The target is a DUF5331 domain-containing protein from Geminocystis, possibly a single domain of it.

Target sequence: MEEFEEFKAQLKEKWLNYYQVNLSCLEKNKLQILQCEFPVNNVNTGAKEYQIRPIDSIILSIIISFDQKTKDYIQFLSMATNDTYRIVELLGLNFDPKIELEKRKEERAKNQLIEPPSPLDEFRNKNF

Starting minibinder: SLPPEDYEFTGEEAMFFVGALRNYPDSFLRHLRKYSPPGQRSMLEAMLRLAEEEGDEEGVELVRRALAEVPPQ

Structure prediction before any mutation:
Amino acid sequence: MEEFEEFKAQLKEKWLNYYQVNLSCLEKNKLQILQCEFPVNNVNTGAKEYQIRPIDSIILSIIISFDQKTKDYIQFLSMATNDTYRIVELLGLNFDPKIELEKRKEERAKNQLIEPPSPLDEFRNKNF
Amino acid sequence: SLPPEDYEFTGEEAMFFVGALRNYPDSFLRHLRKYSPPGQRSMLEAMLRLAEEEGDEEGVELVRRALAEVPPQ
Repeated sequence: MEEFEEFKAQLKEKWLNYYQVNLSCLEKNKLQILQCEFPVNNVNTGAKEYQIRPIDSIILSIIISFDQKTKDYIQFLSMATNDTYRIVELLGLNFDPKIELEKRKEERAKNQLIEPPSPLDEFRNKNF
Repeated sequence: SLPPEDYEFTGEEAMFFVGALRNYPDSFLRHLRKYSPPGQRSMLEAMLRLAEEEGDEEGVELVRRALAEVPPQ
């Protein structure tokens, strides 16, 4: 469903922004009790790896306050399952936000190399 | 692993916990029970202080009920 895929993409952006602003400063000493491990298949090796994210109840209680549409989707999914891990997964949020934010930071750095360079960069780019 | 018995929460941390307890109590308490009884009490007491400061009467009741269920040391 295209509408739900668009919703999940927008929700992911809101969640990542919230995490970066409000939760990343609560580094490992303060967030241990807020996090859980979850399995991820390494696409390159096929091996099972573990990543970490906030626990289901933390994620869901935060995002439910973002807007009415998110609240409505969570209520709808809750009719199908009481498993909060499954609800987080169906919403597309079963990932490690630190890893995703770092990946996006690297992507922005690559894209910024397309913008006009500084005077020093122009000098270095010229062939001698 | 286990938080220390004297773990100190900021008000910001407690806000996340109260919301989780209100909306997803079974999921939150299942996670909380992984910690020692003093750790559970420290977390819930920080949540109680926040709920009281915010005038969140429902939150206060929820946290007090959870505190009563923490086993003795």

All structures and binding effects here are computed predictions, not experimental measurements.

## Mutant 1: H31A

Problem: What is the predicted binding verdict on H31A, in the binder's second helix?

Solution: Unfavorable, with weaker binding than the starting design, which remains the running best. H31 hydrogen-bonds to the backbone of target I33 and packs against target I33 and I55. Alanine's methyl group cannot supply that bond, which may be why the mutant has no reliable placement.

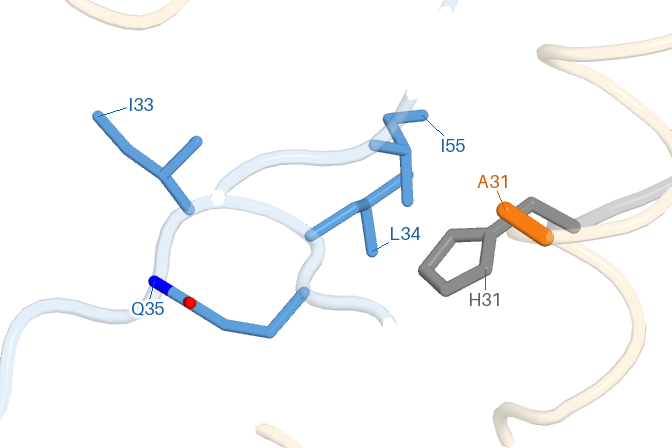
H31A near target I33 and I55, with the old side chain gray, the new one orange and target residues blue. Dashes in these pictures mark polar contacts in a single prediction; some don't hold up in repeat predictions, and the text doesn't count them.

## Mutant 2: Y24S

Problem: Does Y24S, in a binder loop, give the target a stronger partner than the running best?

Solution: No, a much weaker one is predicted. Y24 rests against helical target residues S57 and L60. With serine the binding arrangement becomes uncertain, suggesting that a hydroxyl cannot stand in for the ring.

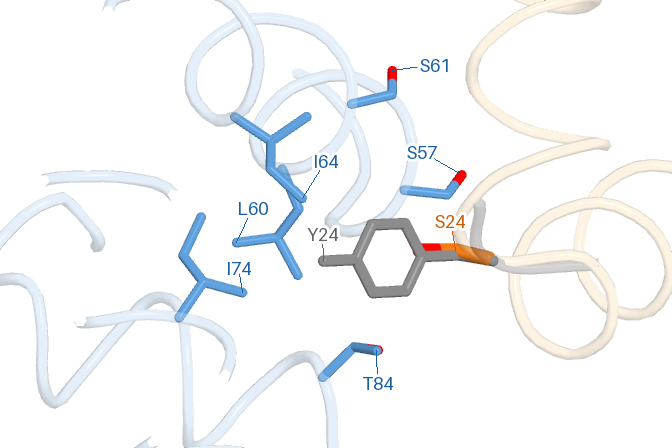
Y24S overlaid on the earlier pose, near target S57 and L60.

## Mutant 3: F28W

Problem: Predict the consequence of F28W, in the binder's second helix, for target engagement.

Solution: Probably weaker engagement. F28 only grazes target S57, and the tryptophan mutant cannot be placed confidently. So slight a contact explains little, though the larger ring might crowd its surroundings.

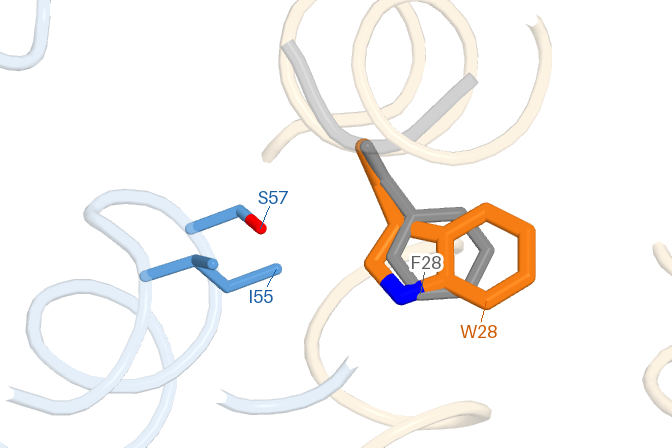
F28W beside target I55 and S57.

## Mutant 4: E8Y

Problem: Does the loop mutation E8Y leave the binder binding better or worse than the running best?

Solution: Far worse, by prediction. E8 merely brushes target K30, yet tyrosine leaves the complex ill defined. Losing a negative charge near lysine could contribute, but the contacts do not explain so large a drop.

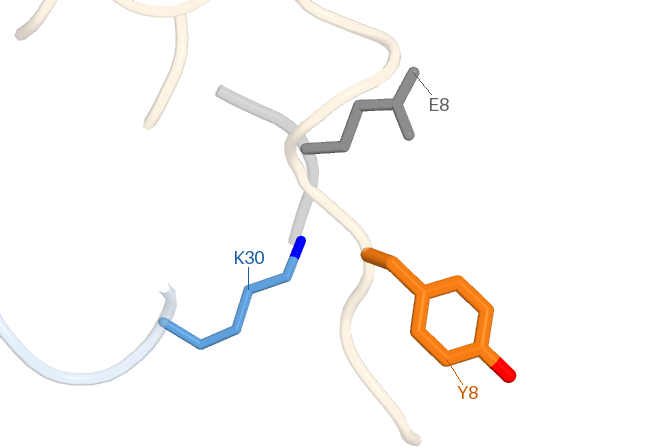
E8Y overlaid on the earlier pose, near target K30.

## Mutant 5: E13M

Problem: Does E13M, in the binder's first helix, lose affinity for the target?

Solution: Yes, a loss is predicted. E13 lies against K30 in a target loop. Methionine keeps a long side chain but gives no dependable arrangement, so glutamate's charge or polarity probably matters.

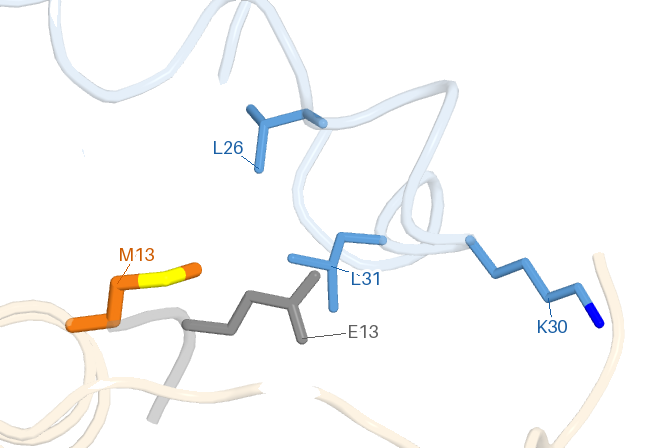
E13M near target L26, K30 and L31.

## Mutant 6: F17R

Problem: What is the binding verdict on F17R, in the binder's first helix?

Solution: Very unfavorable, with much weaker predicted binding. F17 covers the hydrophobic target loop residues I33 and L34. The arginine mutant finds no convincing fit, plausibly because burying a charge there is costly.

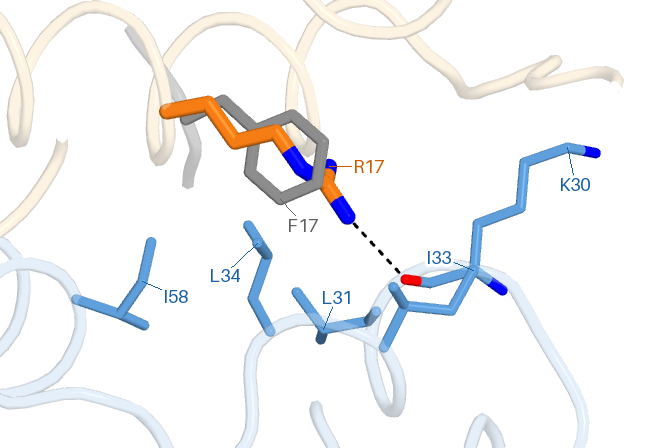
F17R near target I33 and L34.

## Mutant 7: Y24H

Problem: Could you check whether Y24H gives the target a stronger partner than the running best?

Solution: It is predicted to give a far weaker one. Histidine keeps an aromatic ring where Y24 meets target S57 and L60, but the binder's position becomes doubtful. This smaller, more polar ring seems a poor match for leucine.

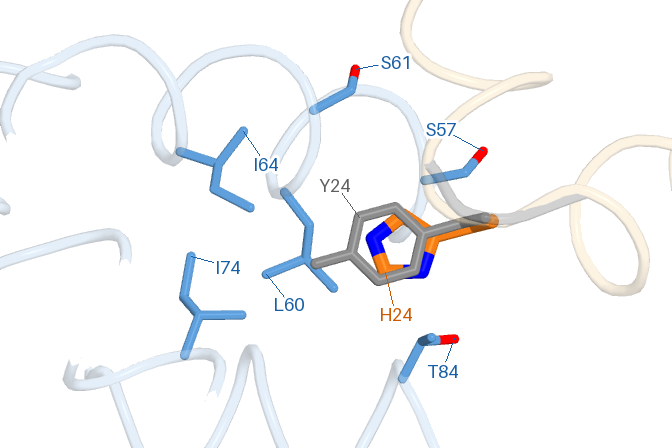
Y24H overlaid on the earlier pose, near target S57 and L60.

## Mutant 8: A20L

Problem: Predict the consequence of A20L, in the binder's first helix, for target engagement.

Solution: Probably much weaker engagement. A20 sits against S57 and I58 on a target helix, and leucine yields no trustworthy complex. Alanine likely fills a tight space that excludes larger side chains.

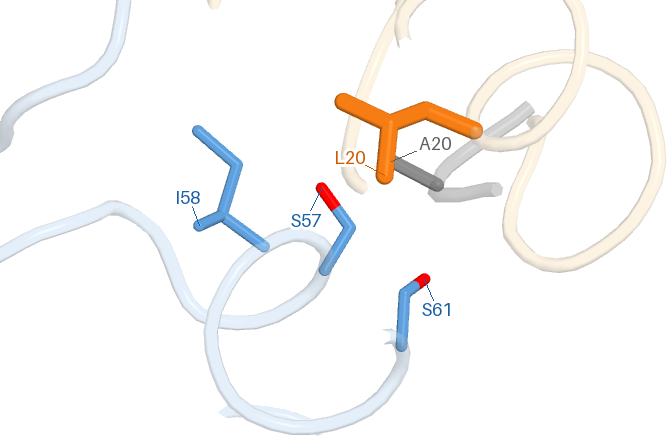
A20L facing target S57, I58 and S61.

## Mutant 9: H31P

Problem: Tell me whether H31P leaves the binder binding better or worse than the running best.

Solution: Worse, in the prediction, and with an uncertain placement. Like alanine, proline cannot make histidine's hydrogen bond to the backbone of target I33. It may also distort the binder's second helix.

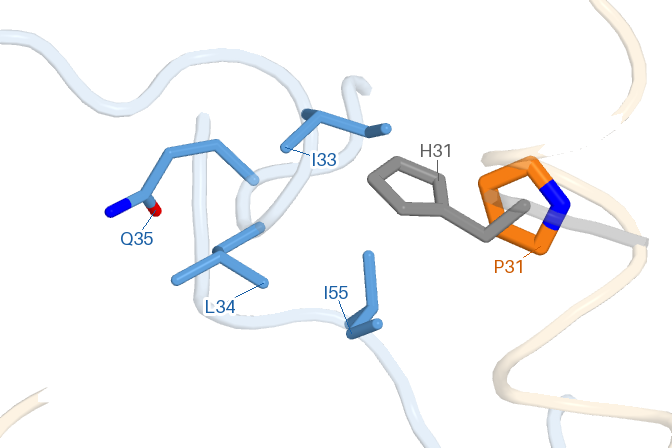
H31P near target I33 and I55.

## Mutant 10: Y24G

Problem: Does the Y24G mutant lose affinity for the target?

Solution: Yes, a large loss is predicted. Glycine removes the side chain that meets target S57 and L60, and no clear binding arrangement emerges. Lost packing is the likely cause, perhaps compounded by a floppier binder loop.

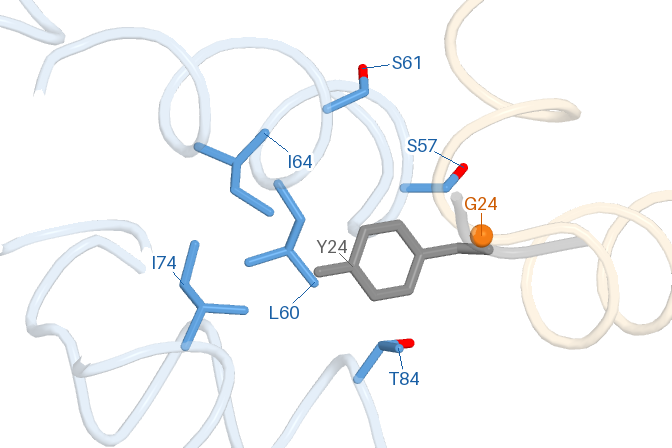
Y24G near target S57 and L60.

## Mutant 11: P3F

Problem: What is the binding verdict on P3F, in the binder's N-terminal loop?

Solution: Unfavorable, with weaker predicted binding. P3 touches target I33, whereas the phenylalanine mutant cannot be positioned reliably. Both residues are nonpolar, so proline's compactness or rigidity may be what counts.

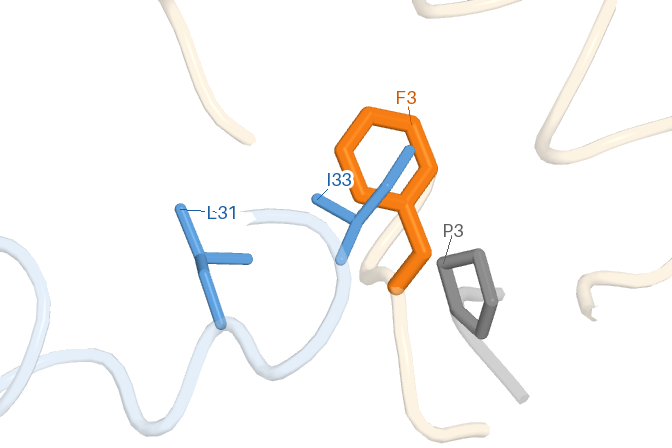
P3F beside target L31 and I33.

## Mutant 12: E13V

Problem: Does E13V give the target a stronger partner than the running best?

Solution: No, a weaker one is expected, and its placement is doubtful. Valine, like methionine, replaces the acid beside target K30 with a nonpolar group. The shared result suggests that this spot prefers a polar or charged residue.

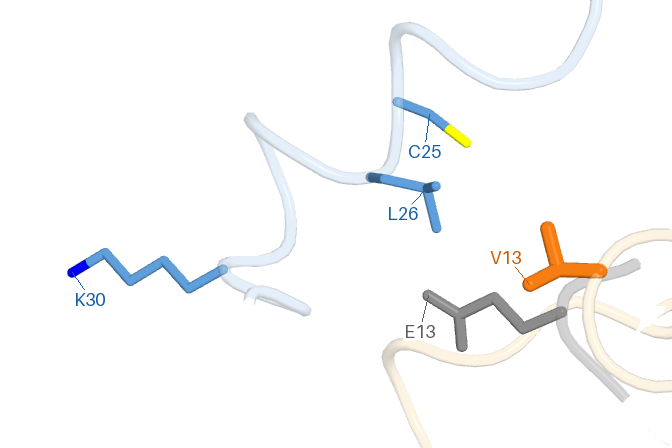
E13V near target C25, L26 and K30.

## Mutant 13: Y24N

Problem: Predict the consequence of Y24N for target engagement.

Solution: Probably far weaker engagement, with no well-defined complex. Asparagine offers a short polar amide where tyrosine lays a ring against target S57 and L60. Broad nonpolar surface again appears necessary.

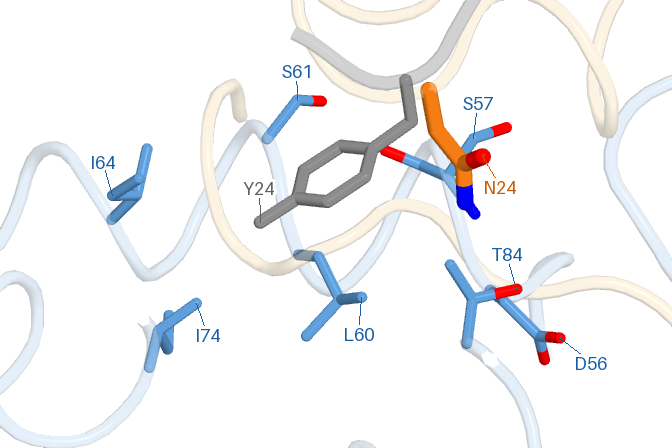
Y24N overlaid on the earlier pose, near target S57 and L60.

## Mutant 14: F16R

Problem: Does F16R, in the binder's first helix, leave binding better or worse than the running best?

Solution: Worse, as modelled. F16 nestles among the helical target residues Y18, L23, L26 and I62. Arginine leaves the fit unresolved, presumably because this oily patch cannot compensate its charge.

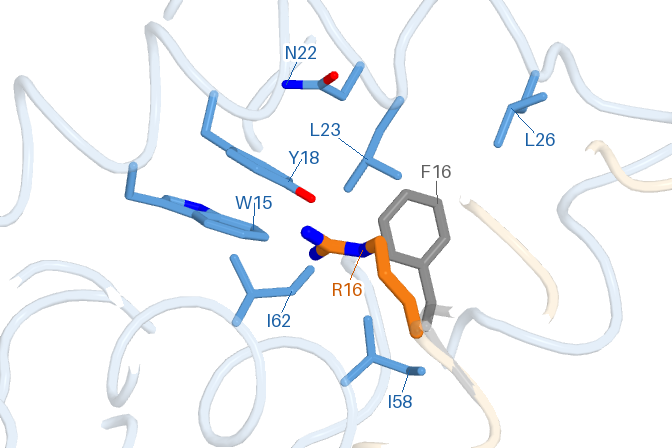
F16R overlaid on the earlier pose, near target Y18, L23, L26 and I62.

## Mutant 15: Y35H

Problem: Does the loop mutation Y35H cost the binder affinity for the target?

Solution: No, predicted affinity is about the same. Histidine leans on target I33 as tyrosine does, and elsewhere binder Y7 gains contact with target L31. Either ring seems adequate here. With no clear gain, the starting design stays the running best.

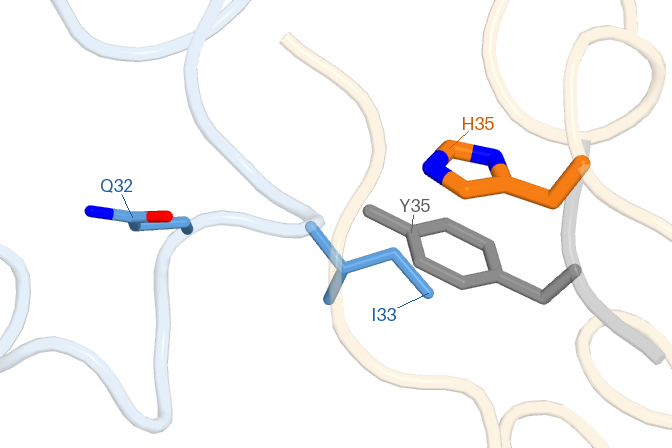
Y35H beside target Q32 and I33.

## Mutant 16: A20D

Problem: What is the binding verdict on A20D?

Solution: Very unfavorable, with much weaker predicted binding and no credible placement. Aspartate adds bulk and charge where alanine meets target S57 and I58. Since leucine fares as poorly, limited room is the simplest shared explanation.

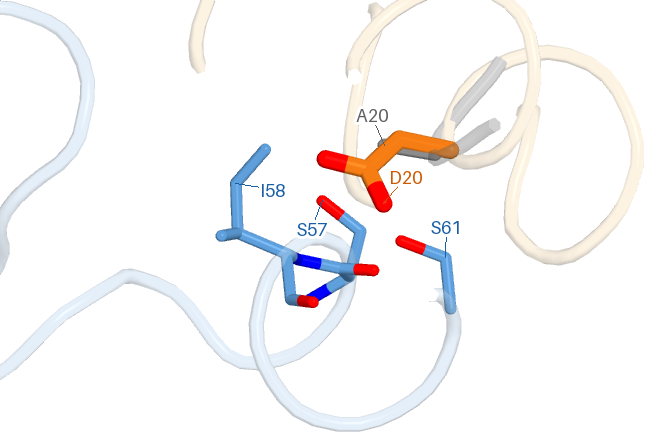
A20D overlaid on the earlier pose, near target S57, I58 and S61.

## Mutant 17: Y24F

Problem: Could you check whether Y24F gives the target a stronger partner than the running best?

Solution: It does, by prediction, and this mutant becomes the running best. F24 keeps the contacts with target S57 and L60 and also reaches target S61, I64 and I74. Without the hydroxyl, the ring can probably settle further into this largely hydrophobic site. A need for a large nonpolar group would also explain the losses with serine, histidine, glycine and asparagine.

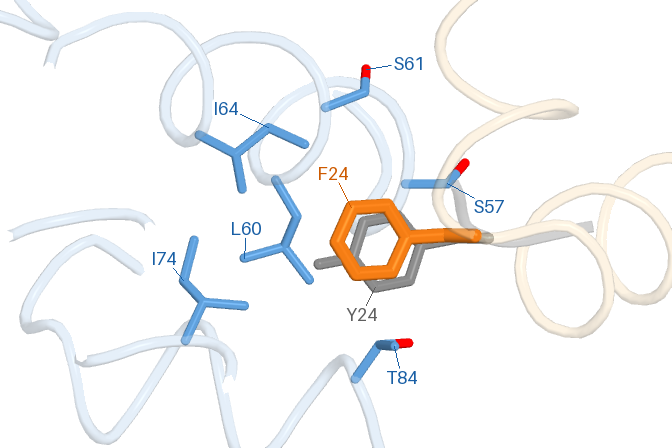
Y24F among target S57, L60, S61, I64 and I74.

## Mutant 18: F16L

Problem: Predict the consequence of adding F16L to the running best for target engagement.

Solution: Probably stronger engagement, so F16L is carried forward with Y24F. In the Y24F design, F16 touches target Y18, L23 and I62, while L16 retains only L23. The reduced contact does not explain the gain. Leucine stays hydrophobic, unlike arginine, and its smaller size may let the binder seat more comfortably.

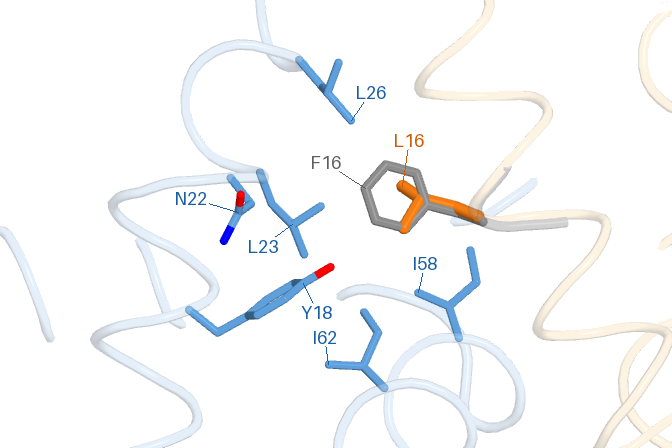
F16L near target Y18, L23 and I62.

## What the predictions favor

The best design combines Y24F and F16L. It is predicted to bind far better than the starting design, with a confidently modelled interface.

Final sequence: SLPPEDYEFTGEEAMLFVGALRNFPDSFLRHLRKYSPPGQRSMLEAMLRLAEEEGDEEGVELVRRALAEVPPQ

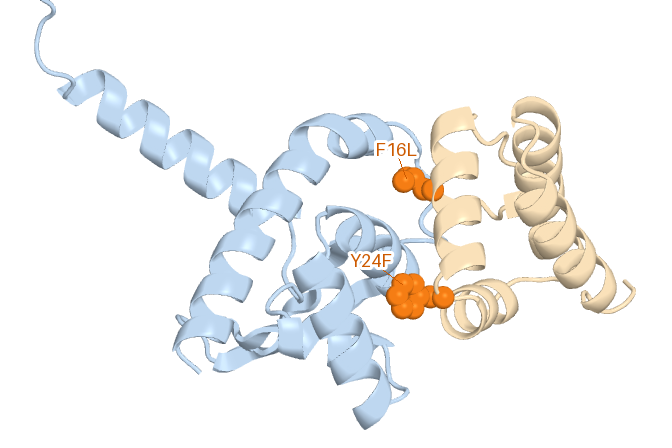
The final complex, with the target pale blue, the binder pale orange and the mutated side chains as orange spheres.

Against the target's helices, the predictions favor nonpolar side chains of the appropriate size. Binder position 24 prefers phenylalanine against target S57, L60, S61, I64 and I74. Position 20 suits a small alanine against target S57 and I58, and position 16 prefers leucine against target L23. Binder N23 also touches target I64 and binder S27 hydrogen-bonds to target T84, though neither is tested by mutation.

Along the target's loops, the favored mix is both hydrophobic and polar. In the final model, binder F17 covers target L34, binder Y7 and F9 meet target L31, and binder Y35 and M43 meet target I33, with histidine also tolerated at 35. Binder E13 and Y7 now hydrogen-bond to target N29. Binder H31 packs against target I55 and is worth keeping, although its original hydrogen bond is absent.

The predictions argue against small or polar residues at binder position 24, added bulk at 20, arginine at 16 or 17, nonpolar replacements at 13, and alanine or proline at 31. They also discourage larger aromatic residues at 3, 8 and 28, even where the original side chain makes little contact.